Nanobody variants against Immunity protein 22

The target is the bacterial Immunity protein 22.

Target sequence: MKNKVSIWLANFTTEEKLEEYLEFRYSELEDLPRSNFIDDFEIEYYDEDFQEAYCANNIISLKELLAPLSYSESFIDKIGDTSNSQYNSVIAIYNYKYDDQKQGKDNIQFLGVLDYEY

Starting nanobody, numbered sequentially rather than by an antibody scheme: EVQLLESGGGLVQPGGSLRLSCAASGFTVSNDPMSWVRQAPGKGPEWVSGISPPGGSTYYADSVKGRFTISRDNSKNTLYLQMNSLRAEDTAVYYCAKSDSPVDLTGTEYRGQGTLVTVSS

Structure prediction before any mutation:
Amino acid sequence: MKNKVSIWLANFTTEEKLEEYLEFRYSELEDLPRSNFIDDFEIEYYDEDFQEAYCANNIISLKELLAPLSYSESFIDKIGDTSNSQYNSVIAIYNYKYDDQKQGKDNIQFLGVLDYEY
Amino acid sequence: EVQLLESGGGLVQPGGSLRLSCAASGFTVSNDPMSWVRQAPGKGPEWVSGISPPGGSTYYADSVKGRFTISRDNSKNTLYLQMNSLRAEDTAVYYCAKSDSPVDLTGTEYRGQGTLVTVSS
């Protein structure tokens, strides 16, 4: 899905735990890689080159959390001023529209899909 | 097909309250992000509030936070906006929308006529 980015909000205590959650596992028995993230949200496949993720040091506003993402200047001003008291981390998958509304785990929630421009 | 019917608007004094309703058909409101969007005369659409599926984290524009509450009733397939402490700048036509984002206007689908809220002394 061109010019769409799917966003998840999360809590991770360290960047290393976020990286572990997203790490692809490959198997000769399966055509596509899996990860804990892919399994939790029942994703079939996304292109890892379009993945961005990071863990902030503390809980910050939603706009501040999304601001370091690529092309955020094209969508950050469209996002309403809202507070975020729950999440310190973001996972973004570009050119991908997640359409299974799987309930997240305690520490991760699907936010939604945003338009972006480059 | 998706249908949305907004109701509950009217004329109210500053400081008053209204509760808007949005009856949905053709889809289940708990399965998609849903939003309230308002449009004042001569202005573009403004995202007001959103709710995520299915457990429903809620989000509010800073201009309405603490005064407005979004909710849904799955048994009635209906979205609500409780509006308290209304101000003149809240005057607008209010639309509910099925959307791709609960925090902005991305993927917003307007299917109803909206409901007019007028806040005036």

Every structure and outcome here is a computed prediction, and none has been measured.

1. Q: What happens when the nanobody takes P54Y and Y59V in CDR2, along with P102N in CDR3? A: The candidate scores below the starting design, which remains the parent. The mutations remove two rigid prolines, add a ring at position 54 and take one away at 59. Neither version is placed reliably on the target, so contacts cannot explain the difference.

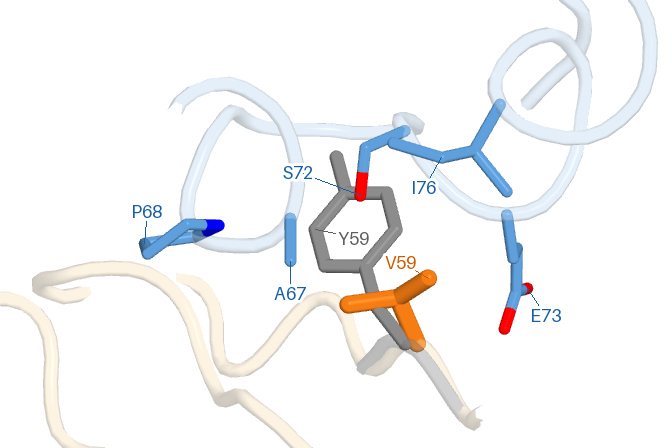
Y59V near target A67, P68, S72, E73 and I76, with the parent laid onto the candidate's pose, the old side chain in gray, the new one in orange and target residues in blue. Only one of the repeated predictions is pictured each time, with dashes for its possible hydrogen bonds; only those that persist from model to model count as bonds in the text.

2. Q: How does S57N in CDR2 fare on its own? A: It ranks better and becomes the parent. The nanobody now has a well-defined predicted position, with N57 hydrogen bonding to Q109 on a target strand. Asparagine reaches farther than serine, and its amide can both donate and accept hydrogen bonds, which may help CDR2 settle against this polar patch.

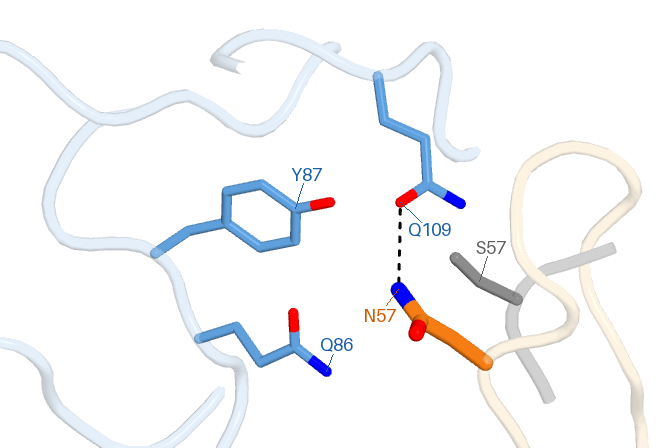
S57N beside target Q86, Y87 and Q109.

3. Q: What about a mutation in each CDR: N31H, Y59F and D104E? A: This candidate is far inferior by the score and is dropped. In the parent, N31 grazes target Q101, Y59 rests against target L62 and L111, and D104 lies against target K78. Removing a hydroxyl at 59 and lengthening the acid at 104 look conservative, yet together with the histidine they leave no dependable binding arrangement. The loss cannot be assigned to any one mutation.

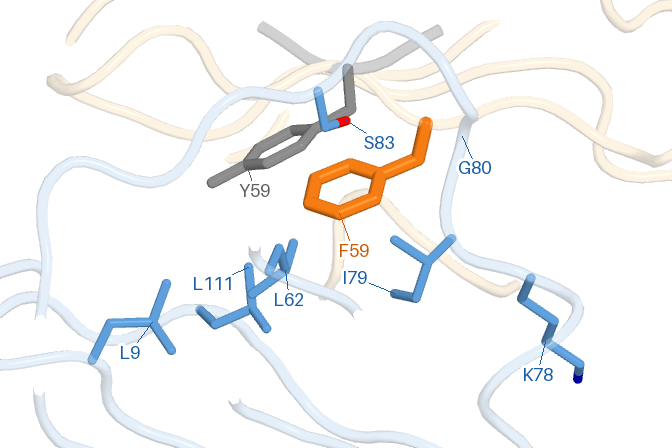
Y59F with nearby target residues, including L62, I79, G80 and L111.

4. Q: What comes of pairing G55D with N57Q in CDR2? A: The pair scores above the parent, and both mutations are carried forward. Position 55 makes no consistent target contact as either glycine or aspartate. At 57, the hydrogen bond moves from target Q109 to Q86, in a target loop. The longer amide may fit there more comfortably, or replacing glycine may steady CDR2, but the two effects are not separated.

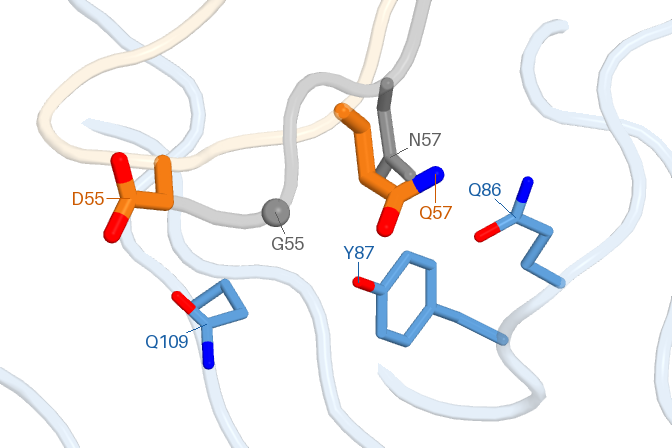
N57Q and G55D with target Q86, Y87 and Q109.

5. Q: What does the charge reversal D100R do in CDR3? A: It ranks far worse, so the aspartate stays. The nanobody's D100 forms a salt bridge with target K97, and its backbone hydrogen bonds to the backbone of target V113. With arginine, the prediction no longer settles on a placement. A likely reason is that a long, positive side chain now faces the lysine, turning attraction into repulsion and perhaps disturbing the backbone pairing too.

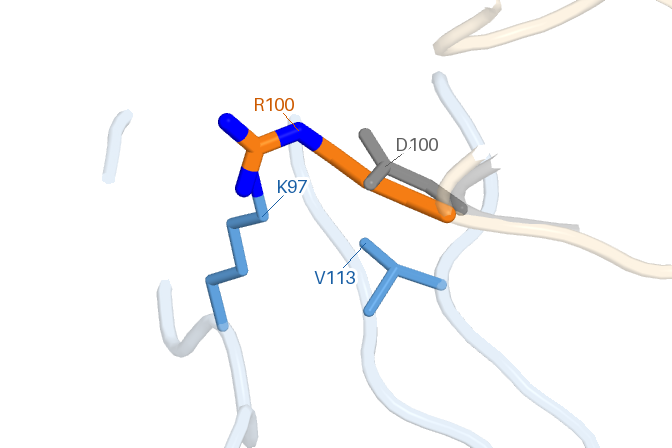
D100R laid onto the parent's pose, next to target K97 and V113.

6. Q: How do S52Y and Y59N in CDR2 combine with D104P in CDR3? A: The result falls far below the parent and is set aside. Before the change, S52 only brushes target F110 and L111, Y59 lies against target L62, D81 and L111, and D104 meets target K78. Afterward the docking is uncertain. Tyrosine may crowd position 52, asparagine offers much less packing surface at 59, and proline removes a charge while constraining the backbone. Any of these could contribute.

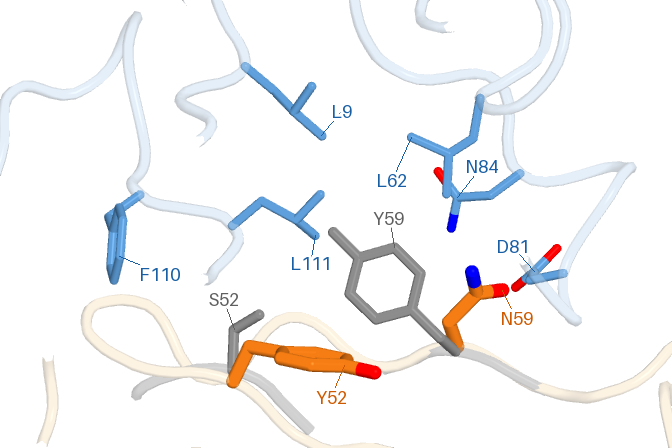
Y59N and S52Y overlaid on the parent's pose, among target residues including L62, D81, F110 and L111.

7. Q: Where do D100K and T106H, both in CDR3, leave the design? A: It ranks far worse, and the parent is kept. The candidate has no reliable placement. As with arginine, lysine at nanobody position 100 removes the acid that pairs with target K97, so the same charge argument plausibly applies. However, histidine also replaces T106, which nestles against target L114 and D115 and hydrogen bonds to the D115 backbone, so the lysine may not be solely responsible.

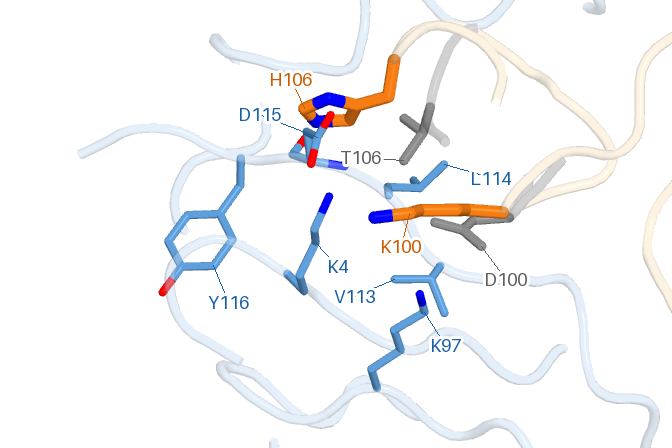
T106H and D100K on the parent's pose, with target residues including K97, V113, L114 and D115.

8. Q: What if CDR2 takes S52I and Y59S? A: By the score this pair is far inferior, and neither mutation is retained. Isoleucine adds branched bulk where S52 lightly touches target F110 and L111. Serine at 59 removes the ring that spans target L62, D81 and L111. The complex becomes poorly defined, which could reflect crowding at the first position, lost packing at the second, or both.

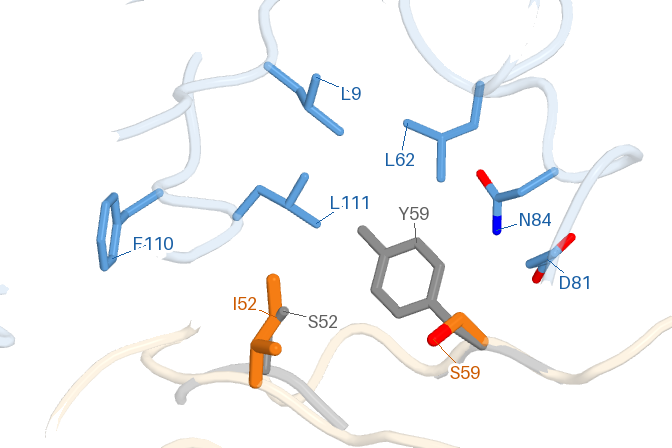
Y59S and S52I superimposed on the parent's pose, near target L62, D81, F110 and L111.

9. Q: How does the single CDR3 mutation V103K compare? A: It scores far below the parent, so valine stays. V103 sits against target I79 and L111, while its backbone hydrogen bonds to that of target G80. A compact, nonpolar side chain is a natural match for those neighbors. Lysine probably brings too much length and a charge that is costly to bury, and the candidate finds no convincing position on the target.

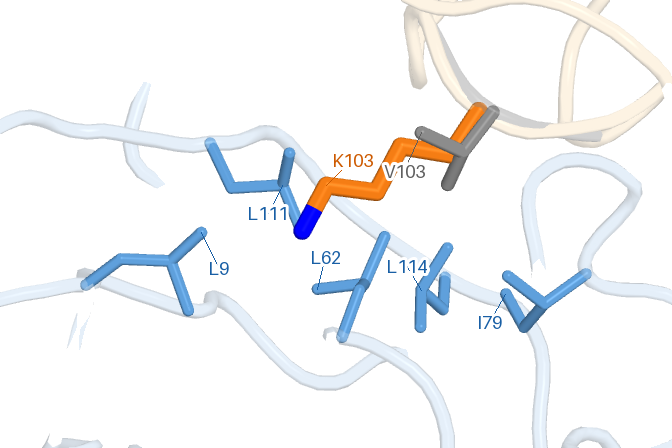
V103K laid onto the parent's pose amid target L9, L62, I79, L111 and L114.

10. Q: What is the effect of P53Y in CDR2 together with T106H in CDR3? A: The candidate ranks far worse and is discarded. In the parent, P53 leans on target Q101, and T106 fits against target L114 and D115. Both compact residues give way to larger aromatic ones, and the predicted placement becomes unreliable. T106H appears again in a large drop, but once more it has a companion mutation that could be the cause.

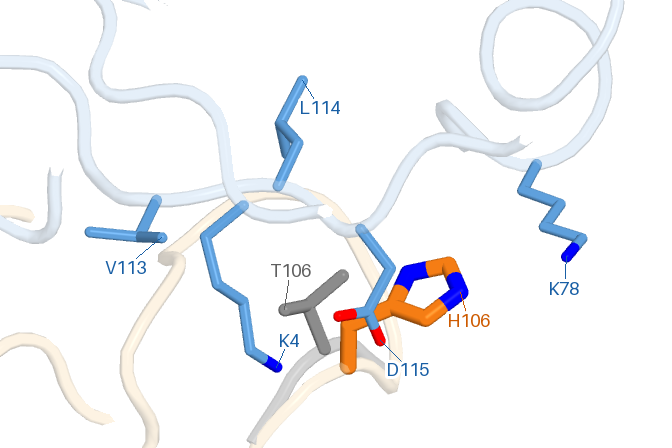
T106H on the parent's pose, with target K4, K78, V113, L114 and D115.

11. Q: What happens when S52K and Q57R add positive charge to CDR2? A: The pair is far inferior by the score, leaving the parent unchanged. Lysine replaces the small serine next to target F110 and L111, and arginine replaces the amide that hydrogen bonds to target Q86. The new contacts are too uncertain to read. Tyrosine, isoleucine and lysine at 52 all accompany large drops, suggesting limited room, although none is tested alone.

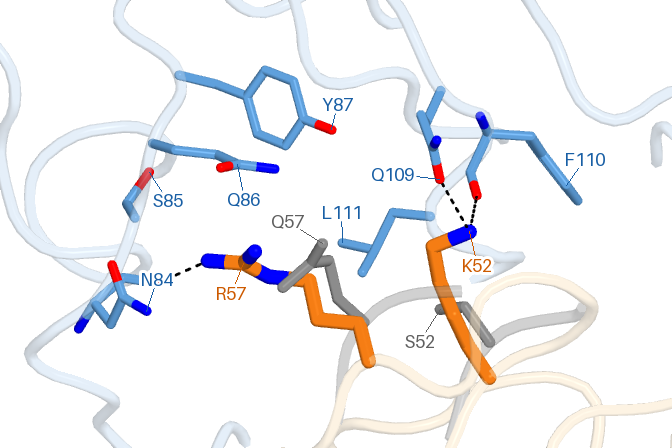
Q57R and S52K with target residues including Q86, Q109, F110 and L111.

12. Q: How does CDR3 respond to P102S and D104N? A: This candidate lands far below the parent and is not kept. P102 presses against target L111, and D104 against target K78, but the mutated nanobody has no well-supported placement. Serine gives up proline's rigidity and nonpolar surface, while asparagine keeps aspartate's shape and removes its charge beside a lysine. Either change might loosen the loop's modelled hold.

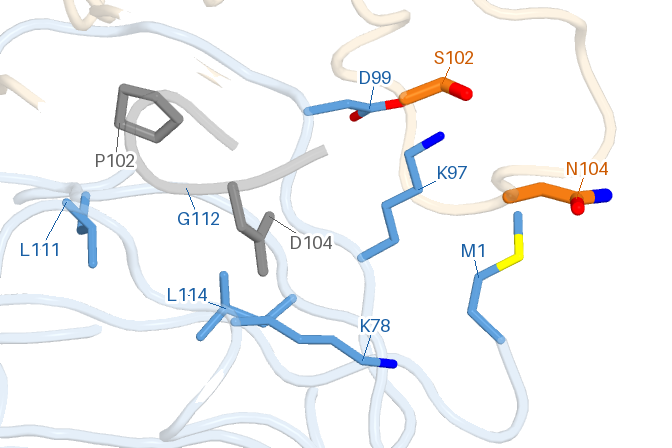
P102S and D104N overlaid on the parent's pose, with target residues including K78, L111, G112 and L114.

13. Q: What does T106R do by itself in CDR3? A: It ranks far worse, and threonine is retained. T106 combines close packing against target L114 and D115 with a hydrogen bond to the D115 backbone. With arginine, the complex is no longer predicted with confidence. Here the effect belongs to one position, and it suggests that a short side chain bearing a hydroxyl and a methyl suits this strand better than a long, charged one.

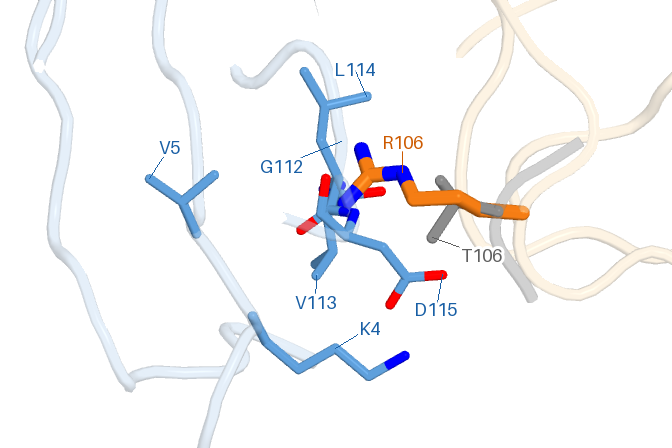
T106R placed on the parent's pose, near target K4, V113, L114 and D115.

14. Q: What follows from D32N in CDR1 plus P54N and D55I in CDR2? A: The trio is superior by the score and becomes the parent. None of the replaced residues has a persistent target contact, and N32 still has none. N54, however, now rests against Q101 and Q103 in a target loop, and I55 against target Q109. The nanobody's S52 also gains a hydrogen bond to Q109, while Q57 loses its bond to target Q86. Broader CDR2 contact plausibly outweighs that loss, though no single mutation can take the credit.

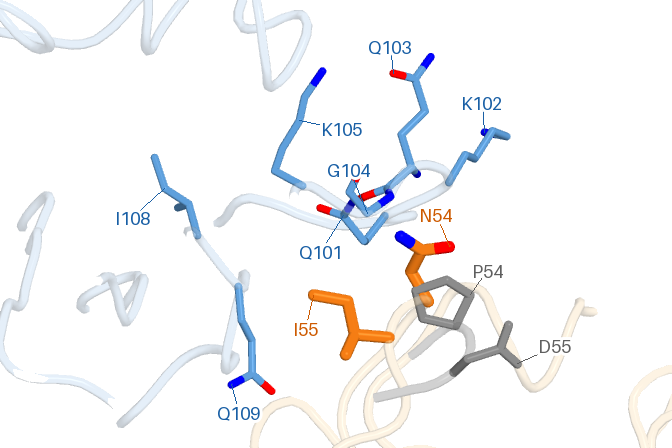
P54N and D55I beside target residues including Q101, Q103, I108 and Q109.

15. Q: How does N54L in CDR2 compare with this parent? A: It scores far below, so N54 remains. Asparagine lies against target Q101 and Q103, whereas the leucine version cannot be placed with confidence. The two side chains branch similarly, but leucine has no polar groups. This glutamine-bearing loop seems to prefer an amide neighbor to a hydrocarbon one.

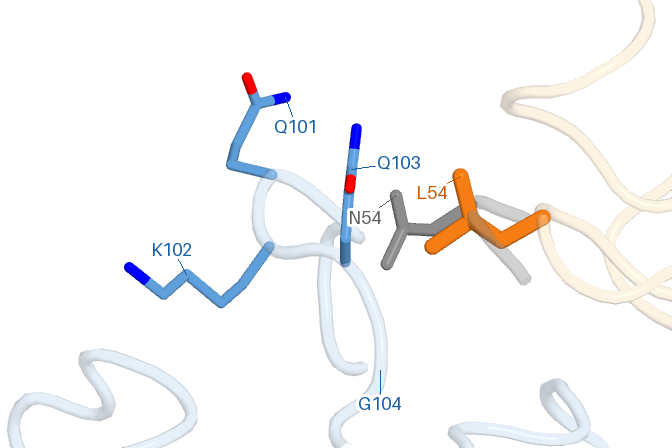
N54L next to target Q101, K102, Q103 and G104.

16. Q: What about trimming two side chains, with P53A in CDR2 and S101G in CDR3? A: The candidate ranks far worse and is dropped. In this parent, P53 sits against target F110, while the nanobody's S101 only skims target V113 and L114. Alanine offers less packing surface than proline, and both mutations allow more backbone motion. Looser loops could explain why no clear docking emerges, but each mutation's share is unknown.

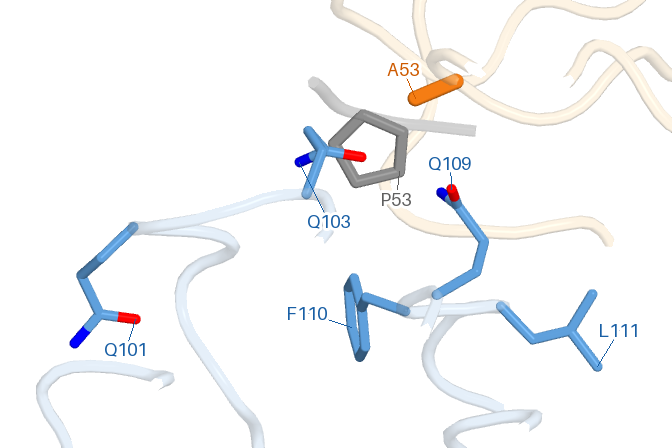
P53A with target Q101, Q103, Q109, F110 and L111.

17. Q: What does N54E do in CDR2? A: It is far inferior by the score, and the parent stands. E54 still touches target Q103 but loses asparagine's contact with target Q101. Elsewhere, the nanobody's V103 picks up a backbone hydrogen bond with target G80. These modest shifts do not fully explain so large a drop. Taken with N54L, the result suggests that the position favors a side chain that is short, polar and uncharged.

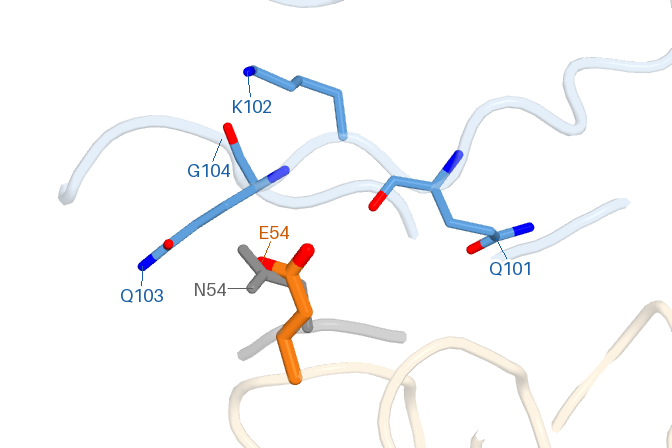
N54E alongside target Q101, K102, Q103 and G104.

The best design overall is candidate 14. It differs from the start by D32N, P54N, G55I and S57Q, ranks far better, and has a confidently predicted interface.

Final sequence: EVQLLESGGGLVQPGGSLRLSCAASGFTVSNNPMSWVRQAPGKGPEWVSGISPNIGQTYYADSVKGRFTISRDNSKNTLYLQMNSLRAEDTAVYYCAKSDSPVDLTGTEYRGQGTLVTVSS

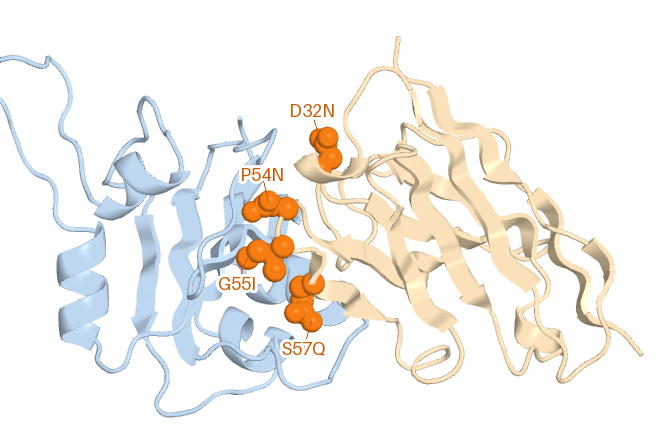
The whole final complex, with the target in pale blue, the nanobody in pale orange and the side chains that differ from the start as orange spheres.

Against this target, the predictions favor a CDR3 with compact side chains and well-placed acids. The nanobody's D100 pairs with target K97 and makes a backbone hydrogen bond to target V113. P102 and V103 cover target L111, with V103 also reaching target L62 and I79. D104 lies against target K78, and T106 fits along target L114 and D115. Single mutations give the clearest support for an acid at 100, a nonpolar residue at 103 and a small residue such as threonine at 106.

In CDR2, the favored pattern is a small hydrogen bonding residue at 52, proline at 53 against target F110, and asparagine at 54 against target Q101 and Q103. I55 covers target Q109, and Y59 hydrogen bonds to that glutamine while resting on target D81 and L111. Of these positions, only 54 is tested alone. An amide at 57 improves on the starting serine, although Q57 has no steady contact in the final complex.

CDR1 and the framework complete the modelled interface. The nanobody's N31 hydrogen bonds to target D100 and Q101, while its W47, Y60, D62 and K65 meet the target loop from G80 to T82, including a salt bridge from K65 to target D81. These framework residues are never varied, so their preferences remain open.

The predictions argue most directly against long, positive side chains at nanobody positions 100, 103 and 106, and against leucine or glutamate at 54. More tentatively, because the evidence comes from combined mutations, they disfavor adding bulk at 52 or replacing P53, Y59, P102 or D104.